# Fitting a Nanobody to a Helix-and-Loop Site on Precorrin-2 Dehydrogenase

The target is precorrin-2 dehydrogenase from Enterobacteriaceae, an enzyme of siroheme biosynthesis; the chain used here may be a single domain of it.

Target sequence: MDHLPIFCQLRDRDCLIVGGGDVAERKARLLLDAGARLTVNALAFIPQFTAWADAGMLTLVEGPFDESLLDTCWLAIAATDDDALNQRVSEAAEARRIFCNVVDAPKAASFIMPSIIDRSPLMVAVSSGGTSPVLARLLREKTRITAAAASGPGSEIRRAVTRSGKTTVRHDG

The binder is a nanobody, a single antibody domain that makes most of its contacts through three loops, CDR1 to CDR3.

Starting nanobody: DVQLQASGGGSVQAGGSLRLSCVASQNLDDRYVRGWYRQVPGSQRERVALILIRATNYAGSVEGRFTISRDNAKNSIYLQMNNLKPEDSAVYYCRAFSDDDYWGQGTQVTVSS

Folding the sequences together gives this model.
């Protein structure tokens, strides 16, 4: 087992995303859904980030990467198109013993994002160790089919979900 | 085209409670900030409470008294208003915004002494 699967509680805990584009925006939704106190640091932001910050949902820090923003963080995500910057973010987090995801670079990351199925209160997360996103998606779809079939009578429901393991978060629930 | 329909306004004595509802005609994804604004005649609309996924933001004048919530299955948001004061009397509008910006028609809240 190269990665230990865990479910983290981030409610009211400081988290940092470095990056202001579409990839960073998708990661921001995940952290906001987890209830994190989110700061996003980037040289520029897509309009969605400005709308969210104006609504008081997160904090933006415009400028080059400021590693002091990590000082209170529980998690960080490096989500820029600049590999050297993403590496610097990961190293600064490592120096602080903060788990850091690096988008599209699982070898530079100290945690990976699984595919998630959210059927609150049931959560299933599926990962292939970050090496086959297509396979993780296919397993997630197979898990969703098994979970949907589990609405029928009998105990087969619980065994199927237990055997399949992890899933992804769905926005429309 | 998304339509927002607000309901639940009415008249209540000071100290009372009301619950506002706002339903969207279509499912809105998690990019949309949703919430409530209010307006007294002759003034600009002011923010009351906003929600994005689980993150919330309240005006200082309502914090601790009002609670915004979301029900995705019903495409709805709610505003529970407790310990109402005459100063809370206004037309309450729901809003949903991202790149697009949608407003409901408003519902009157009147709080008497």
């Amino acid at each position: 087992m190269d990665h230990l699967p865990i479910f983290c509680q981030l409610r009211d805990r400081d988290c940092l995303i470095v990056g202001g584009g579409d990839v960073a925006e998708r990661k921001a939704r995940l952290l906001l859904d987890a209830g994190a106190r989110l700061t996003v640091n980037a040289l520029a932001f897509i309009p969605q980030f400005t709308a969210w910050a104006d609504a008081g949902m997160l904090t933006l820090v415009e400028g080059p990467f400021d590693e002091s923003l990590l000082d209170t963080c529980w998690l960080a995500i490096a989500a820029t198109d600049d590999d050297a910057l993403n590496q610097r973010v990961s190293e600064a987090a490592e120096a602080r013993r903060i788990f850091c995801n690096v988008v599209d670079a699982p070898k530079a990351a100290s945690f990976i994002m699984p595919s998630i199925i959210d059927r609150s209160p049931l959560m299933v997360a599926v990962s292939s160790g970050g090496t086959s996103p297509v396979l993780a998606r296919l397993l997630r779809e197979k898990t969703r089919i098994t979970a949907a079939a589990a609405s029928g009578p009998g105990s087969e429901i619980r065994r199927a979900v237990t055997r399949s393991g992890k899933t992804t978060v769905r926005h429309d629930g | 085209d998304v339509q927002l329909q607000a309901s639940g306004g009415g008249s209540v004595q000071a100290g009372g409670s009301l619950r506002l509802s706002c339903v969207a005609s279509q499912n809105l994804d998690d990019r949309y900030v949703r919430g409530w604004y209010r307006q007294v005649p002759g003034s600009q609309r002011e923010r009351v409470a906003l929600i994005l996924i689980r993150a919330t933001n309240y005006a200082g004048s309502v914090e601790g008294r009002f609670t915004i919530s979301r029900d995705n299955a019903k495409n709805s948001i709610y505003l529970q208003m407790n310990n109402l004061k005459p100063e809370d009397s206004a037309v309450y509008y729901c809003r949903a915004f991202s790149d697009d910006d949608y407003w409901g028609q408003g519902t009157q809240v009147t709080v008497s002494s």

Both chains are numbered sequentially from their first residue, not by an antibody scheme.

The site combines two kinds of surface. Target helices supply Arg29, Leu32 and Asp33, then Gln48, Ala51, Trp52 and Ala55. A loop adds Gly56 and Met57, and strands contribute Asp118 and Met123. Charged groups thus sit beside a mostly nonpolar patch.

In the starting design, binder Arg54 (CDR2) formed a salt bridge with target Asp33. Binder Val33 (CDR1), Leu50 (CDR2) and Phe97 (CDR3) lay against target Ala55, while binder Leu52 touched target Trp52 and Met57. Binder Ile53 met target Arg29 and Asp33. Binder Arg31 (CDR1) reached target Gln48 and Trp52 through its backbone, with its positive charge close to that of target Arg29.

All structures and outcomes below were computed, not measured in an experiment. Each trial was compared with the template, the best design up to that point.

## Trial 1: Val33Ile

The first substitution lengthened a small nonpolar side chain in CDR1. Binder Val33 rested against target Ala55. The variant was predicted to bind worse, and the template was kept. No dependable arrangement emerged for Ile33, so its contacts cannot be read. The extra carbon may have been more than this spot could hold.

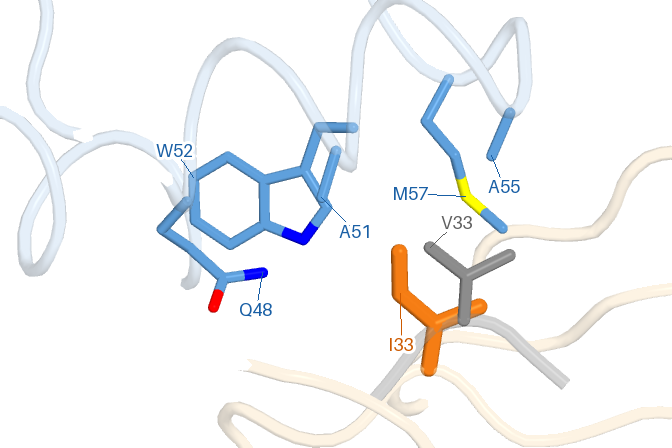
Val33Ile in close-up, with the old side chain in gray, the new one in orange and target residues Gln48, Ala51, Trp52, Ala55 and Met57 in blue. These views use one predicted model apiece and draw its polar contacts as dashes; the description keeps to bonds found in a majority of the models.

## Trial 2: Ser98His

Binder Ser98, in CDR3, made only slight contact with target Gln48. Here it was replaced by histidine, a larger side chain with a ring. The predicted effect was strongly negative, so Ser98 stayed. The model gave no reliable placement for the variant. Histidine's added bulk is a plausible cause.

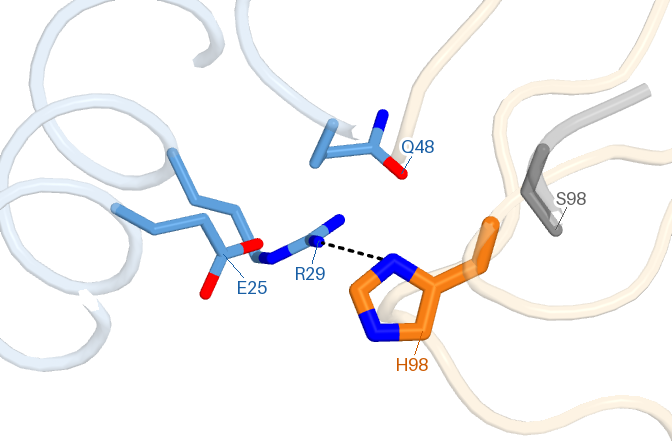
Ser98His in close-up, with target residues Glu25, Arg29 and Gln48.

## Trial 3: Asn57Tyr

Binder Asn57, near the end of CDR2, grazed target Ala55, Gly56 and Met57. The substitution exchanged its short polar side chain for a large aromatic one. It was predicted to bind better, and Tyr57 became part of the template.

The new side chain hydrogen-bonded to the backbone of target Leu32 and lay against target Met57. The nanobody also resettled. Binder Val33 now met target Met57, the side chain of binder Arg47 bonded to the backbone of target Ala55, and the backbone of binder Arg31 bonded to target Arg29 instead of Gln48. The aromatic ring probably helped by covering more nonpolar surface than asparagine could.

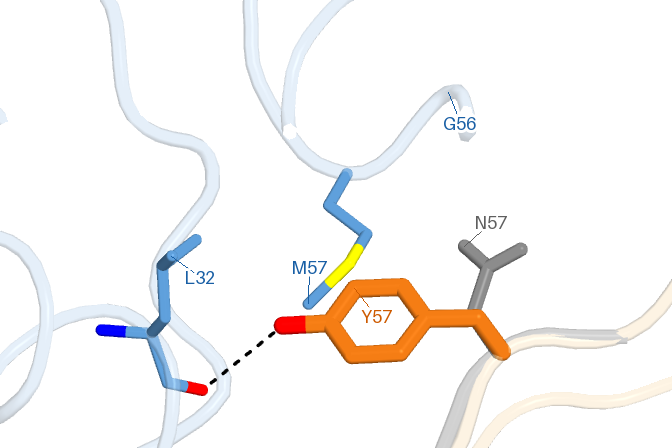
Asn57Tyr in close-up, the old binder laid onto the new pose, with target residues Leu32, Gly56 and Met57.

## Trial 4: Tyr57Leu

This substitution kept position 57 nonpolar but removed the ring, and with it the contacts Tyr57 made with target Leu32 and Met57. It was expected to reduce affinity sharply, and Tyr57 was retained. The modelled complex was too uncertain to show what Leu57 touched. A likely reason is that leucine, though greasy, lacks the broad flat face of an aromatic ring.

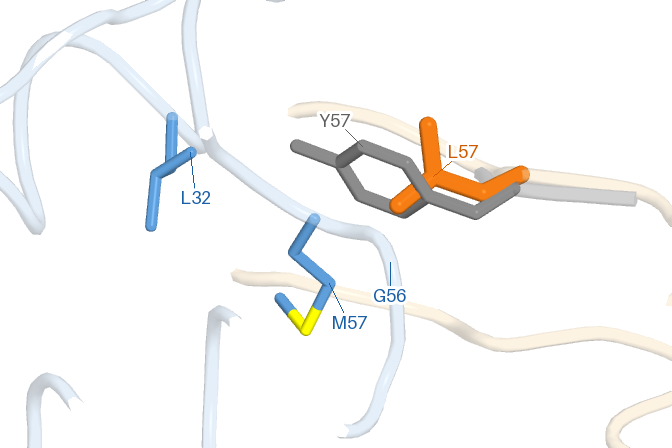
Tyr57Leu in close-up, the variant laid onto the earlier design's pose, with target residues Leu32, Gly56 and Met57.

## Trial 5: Tyr57Glu

The same tyrosine, bonded to the backbone of target Leu32 and resting on target Met57, was next exchanged for a negatively charged residue. The variant was predicted to bind far worse, leaving the template unchanged. Again no trustworthy pose was found. Glutamate has no ring, and its charge is a poor match for the nonpolar side chain of target Met57.

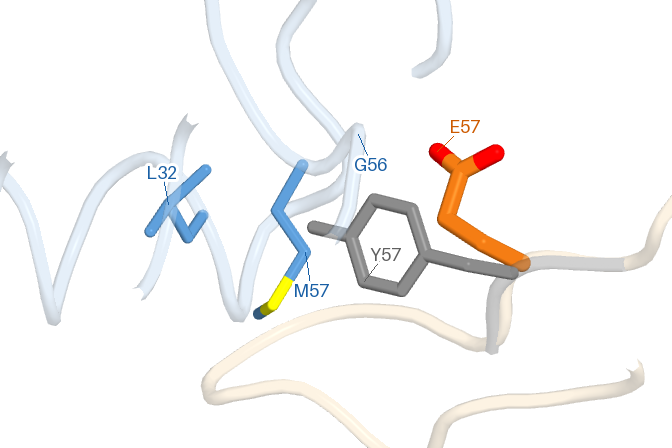
Tyr57Glu in close-up, the variant laid onto the earlier design's pose, with target residues Leu32, Gly56 and Met57.

## Trial 6: Arg54Pro

Binder Arg54, in CDR2, now formed salt bridges with both target Asp33 and Asp118. It also touched target Ser120, and its backbone bonded to target Asp33. The substitution put proline in its place. A large loss of affinity was predicted, and Arg54 was kept. The variant's position on the target could not be resolved. Proline has no positive charge to pair with the two target acids, which probably accounts for much of the loss.

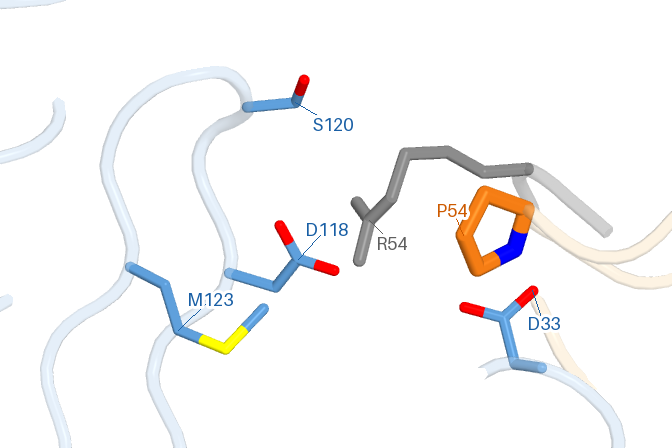
Arg54Pro in close-up, the variant laid onto the earlier design's pose, with target residues Asp33, Asp118, Ser120 and Met123.

## Trial 7: Asp30Tyr

Binder Asp30, in CDR1, sat at the edge of the interface, with a light touch on target Arg29. Tyrosine took its place. The predicted effect was negative, and the template stood. This happened even though Tyr30 gained contacts, lying against target Arg29 and bonding to it through its backbone. One possible reason is the loss of a negative charge near the positive target arginine.

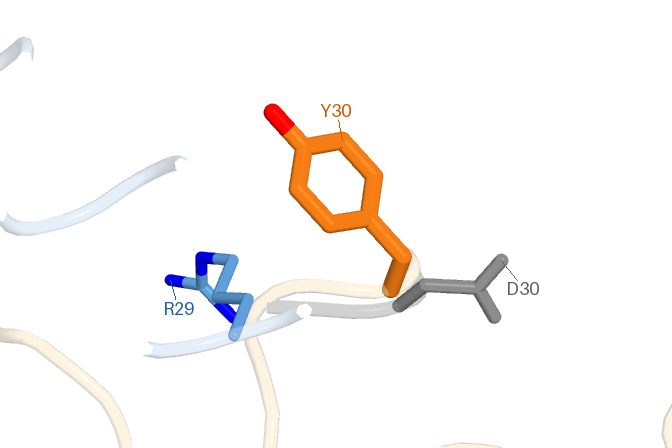
Asp30Tyr in close-up, the old binder laid onto the new pose, with target residue Arg29.

## Trial 8: Ala55Tyr

Binder Ala55, in CDR2, lay against target Asp33 and bonded to it through its backbone. The substitution replaced this tiny side chain with a large aromatic one. It was predicted to bind far worse, so Ala55 remained. No settled pose was available for Tyr55. The likeliest explanation is size: there may be little space for a ring so close to the target helix.

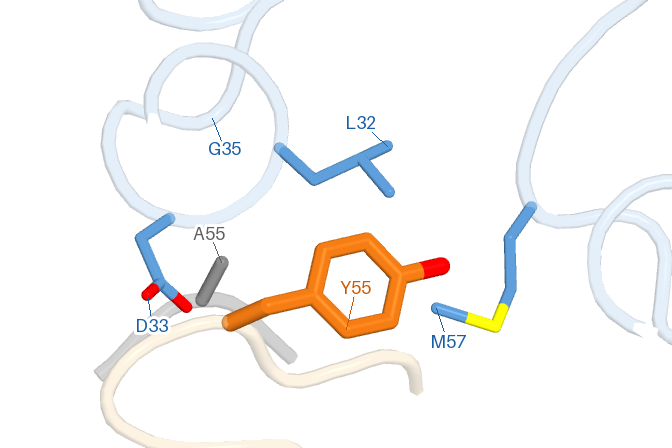
Ala55Tyr in close-up, with target residues Leu32, Asp33, Gly35 and Met57.

## Trial 9: Val33Phe

Position 33 was revisited in the Tyr57 template, where binder Val33 lay against target Met57. This time the new residue was phenylalanine. The variant was expected to reduce affinity, and Val33 was kept. Phe33 reached more of the target, touching Leu32, Trp52 and Met57, but the nanobody moved. Binder Arg31 lost its backbone bond to target Arg29, and binder Phe97 lost target Ala51. The larger ring may have gained its own contacts at the expense of its neighbors'.

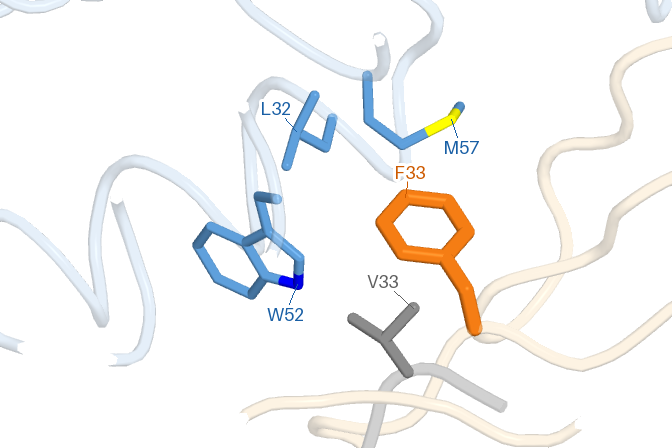
Val33Phe in close-up, with target residues Leu32, Trp52 and Met57.

## Trial 10: Tyr57Val

Valine, small and branched, replaced the tyrosine that touched target Met57 and bonded to the backbone of target Leu32. A severe drop in binding was predicted, and Tyr57 stayed in the template. The contacts of Val57 could not be determined with any confidence. As with the other ringless side chains tried in place of Tyr57, the missing aromatic surface is the simplest explanation.

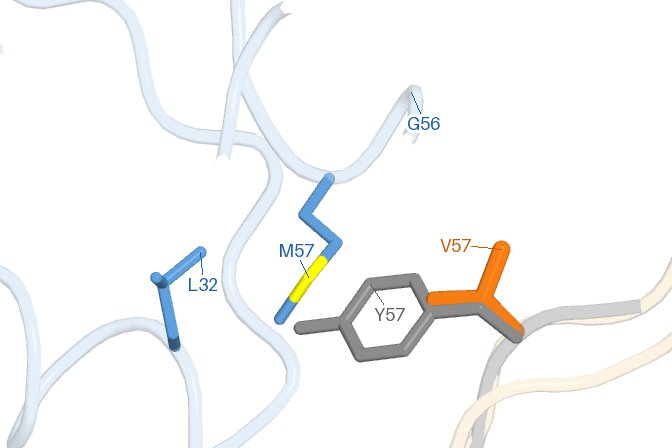
Tyr57Val in close-up, the variant laid onto the earlier design's pose, with target residues Leu32, Gly56 and Met57.

## Trial 11: Ser98Gly

Binder Ser98 still made only marginal contact with target Gln48. The substitution to glycine removed its side chain altogether. Predicted binding was essentially unchanged, and the template was not replaced. Gly98 kept the same faint contact, while the charge of binder Arg31 came close to that of target Arg29. The serine side chain probably contributed little.

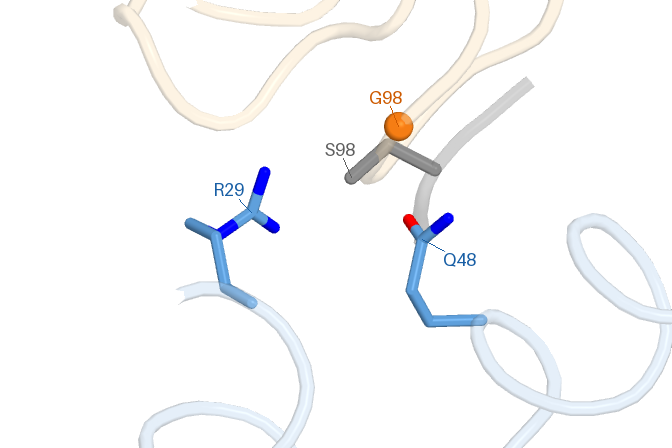
Ser98Gly in close-up, with target residues Arg29 and Gln48.

## Trial 12: Leu50Phe

Binder Leu50, at the start of CDR2, rested on target Met57. Phenylalanine was substituted for it. The variant was predicted to bind worse, so Leu50 was retained. Phe50 touched target Ala55 rather than Met57, and the backbone of binder Asp30 gained a bond to target Arg29. The bulkier ring may simply have suited this spot less well than leucine.

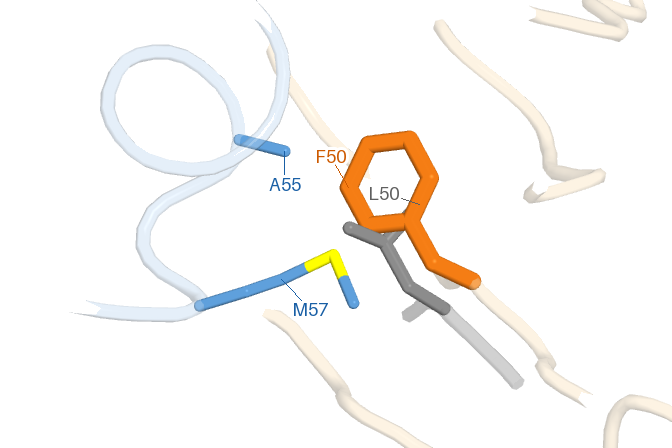
Leu50Phe in close-up, with target residues Ala55 and Met57.

## Trial 13: Arg31Trp

Binder Arg31, in CDR1, lay against target Arg29 and bonded to it through its backbone. The substitution exchanged a flexible, positively charged side chain for a large aromatic one. The predicted effect was strongly negative, and Arg31 was kept. The variant had no well-defined pose. Tryptophan's rigid bulk may have been hard to fit here, although the loss of charge cannot be ruled out.

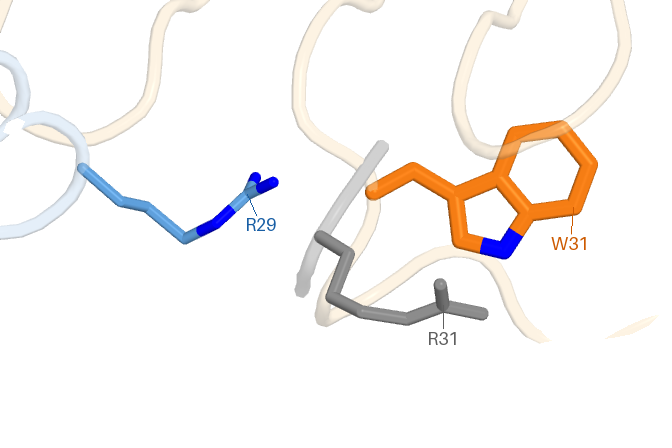
Arg31Trp in close-up, the variant laid onto the earlier design's pose, with target residue Arg29.

## Trial 14: Arg31Phe

The same arginine, with the same contacts to target Arg29, was replaced by phenylalanine, a smaller ring than tryptophan. This too was expected to reduce affinity greatly, and the template did not change. Where Phe31 would sit remained unclear. The result again fits a poor match for a rigid aromatic group, but it does not separate shape from charge.

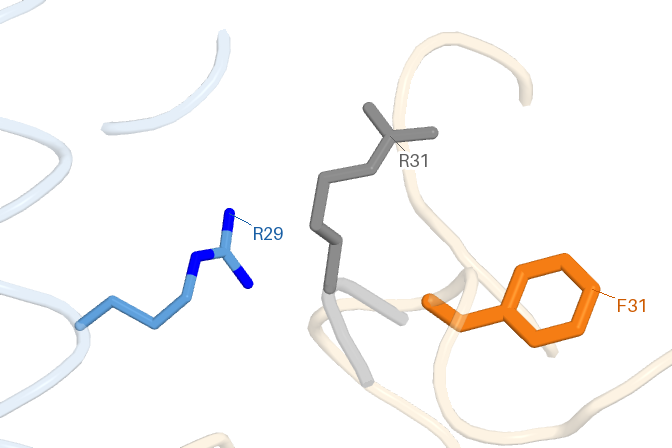
Arg31Phe in close-up, the variant laid onto the earlier design's pose, with target residue Arg29.

## Trial 15: Tyr32Arg

Binder Tyr32, also in CDR1, was only faintly in contact with target Arg29. Arginine replaced it. The variant was predicted to bind about as well as the template, which was left as it was. Arg32 touched the target no more than Tyr32 had. Binder Leu52 gained target Met57, while binder Arg31 came near the like charge of target Arg29. A side chain so loosely engaged probably has little influence.

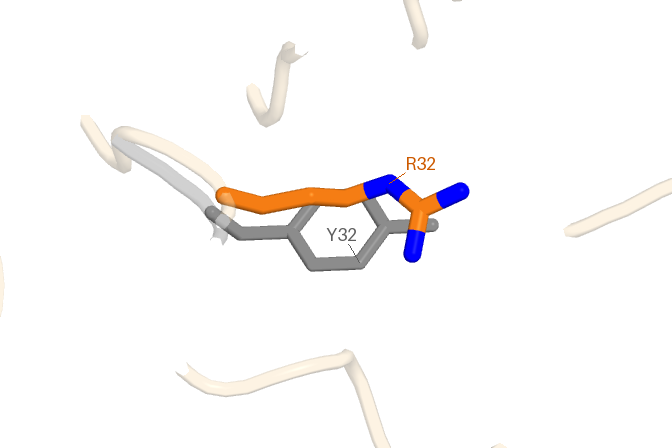
Tyr32Arg in close-up, with no target residue near enough to be drawn.

## Trial 16: Ile53Leu

Binder Ile53, in the middle of CDR2, touched target Asp33 and bonded to it through its backbone. Leucine has the same number of carbons, branched at a different point. The substitution was predicted to bind better, and Leu53 joined Tyr57 in the template. Leu53 still touched target Asp33, and binder Leu52 gained target Met57. However, the backbone bonds from binder residues 53 and 55 to target Asp33 were gone. The contacts therefore do not clearly explain the gain.

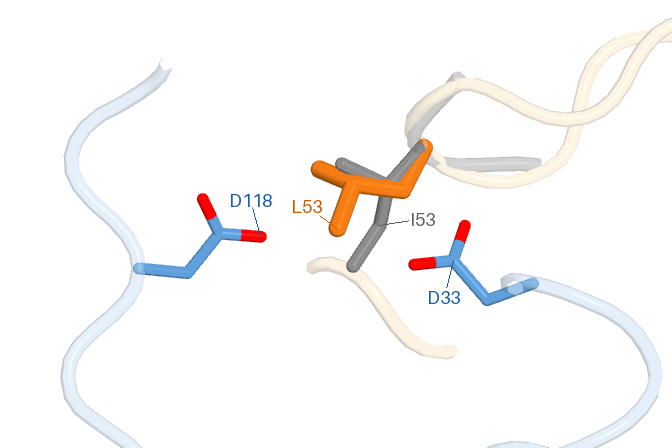
Ile53Leu in close-up, with target residues Asp33 and Asp118.

## Trial 17: Val33Ile

The substitution from the first trial was repeated in the template carrying Tyr57 and Leu53, where binder Val33 touched target Met57 rather than Ala55. It was predicted to bind far worse, and Val33 stayed. Once more the model offered no dependable pose. A limit on size at this position remains the likeliest reading.

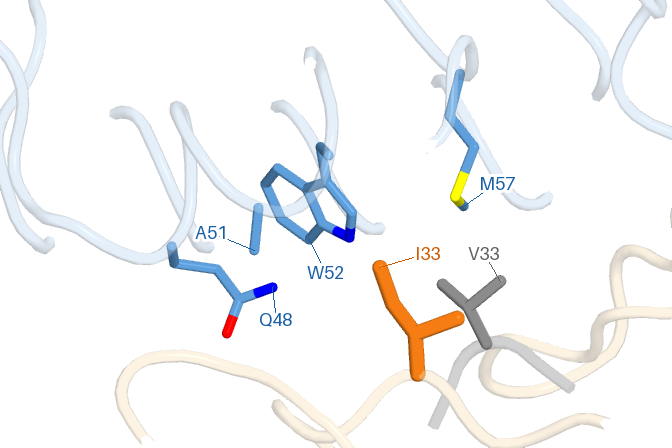
Val33Ile in close-up, with target residues Gln48, Ala51, Trp52 and Met57.

## Trial 18: Tyr57Trp

Binder Tyr57 rested on target Met57 and bonded through its side chain to the backbone of target Leu32. Tryptophan offered a larger aromatic surface in its place. The predicted effect was positive, and Trp57 entered the template. The nanobody shifted again, and Trp57 lay against both target Leu32 and Met57, without the former hydrogen bond. Wider nonpolar contact probably outweighed that loss.

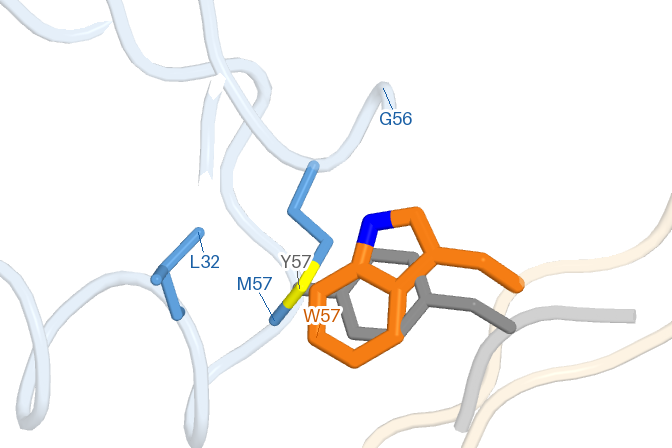
Tyr57Trp in close-up, with target residues Leu32, Gly56 and Met57.

## The Final Design

The best design carried two changes from the start, Ile53Leu and Asn57Trp, the latter reached by way of tyrosine. It was predicted to bind far better than the starting nanobody, with a well-defined modelled interface.

Final nanobody: DVQLQASGGGSVQAGGSLRLSCVASQNLDDRYVRGWYRQVPGSQRERVALILLRATWYAGSVEGRFTISRDNAKNSIYLQMNNLKPEDSAVYYCRAFSDDDYWGQGTQVTVSS

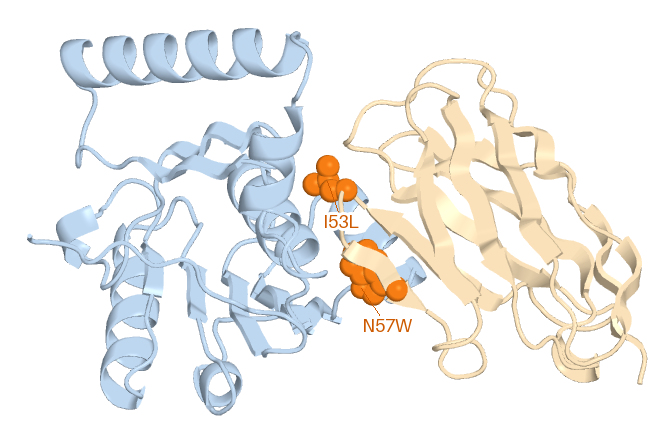
The whole final complex, with the target in pale blue, the binder in pale orange and the side chains that differ from the start as orange spheres.

## What This Target Wants from a Binder

The predictions favored a broad aromatic side chain at binder position 57, set against target Leu32 and Met57. Tyrosine was preferred to asparagine, and tryptophan to tyrosine, while leucine, valine and glutamate all fell far short of tyrosine. Greasiness alone was not enough, and the hydrogen bond made by tyrosine was not essential.

Next to this patch, the predictions favored compact nonpolar residues: valine at position 33 and leucine at position 50. Larger replacements at both were predicted to bind worse, even when they found new contacts. Leucine was also preferred to isoleucine at 53, for reasons the contacts leave open. Binder Leu52 and Phe97 completed the nonpolar surface, but neither was varied, so their importance is inferred from contacts alone.

Target Asp33 and Asp118 called for a positive charge, supplied by binder Arg54. Only proline was tried there, and it alters the backbone as well as the charge, so the lesson is probable rather than proven. Beside it, alanine at 55 appeared to need to stay small. Binder Arg47 was never varied, but its side chain bonded to the backbone of target Ala55 and Gly56, a reason to keep it.

Around target Arg29, the predictions disfavored aromatic residues at binder positions 30 and 31, though why arginine suits position 31 is unsettled. Positions 32 and 98 tolerated the changes to arginine and glycine, but histidine at 98, tried in the starting design, was strongly disfavored. The broad advice is to spend aromatic bulk at position 57, keep the acid-facing arginine, and avoid crowding the small residues between them.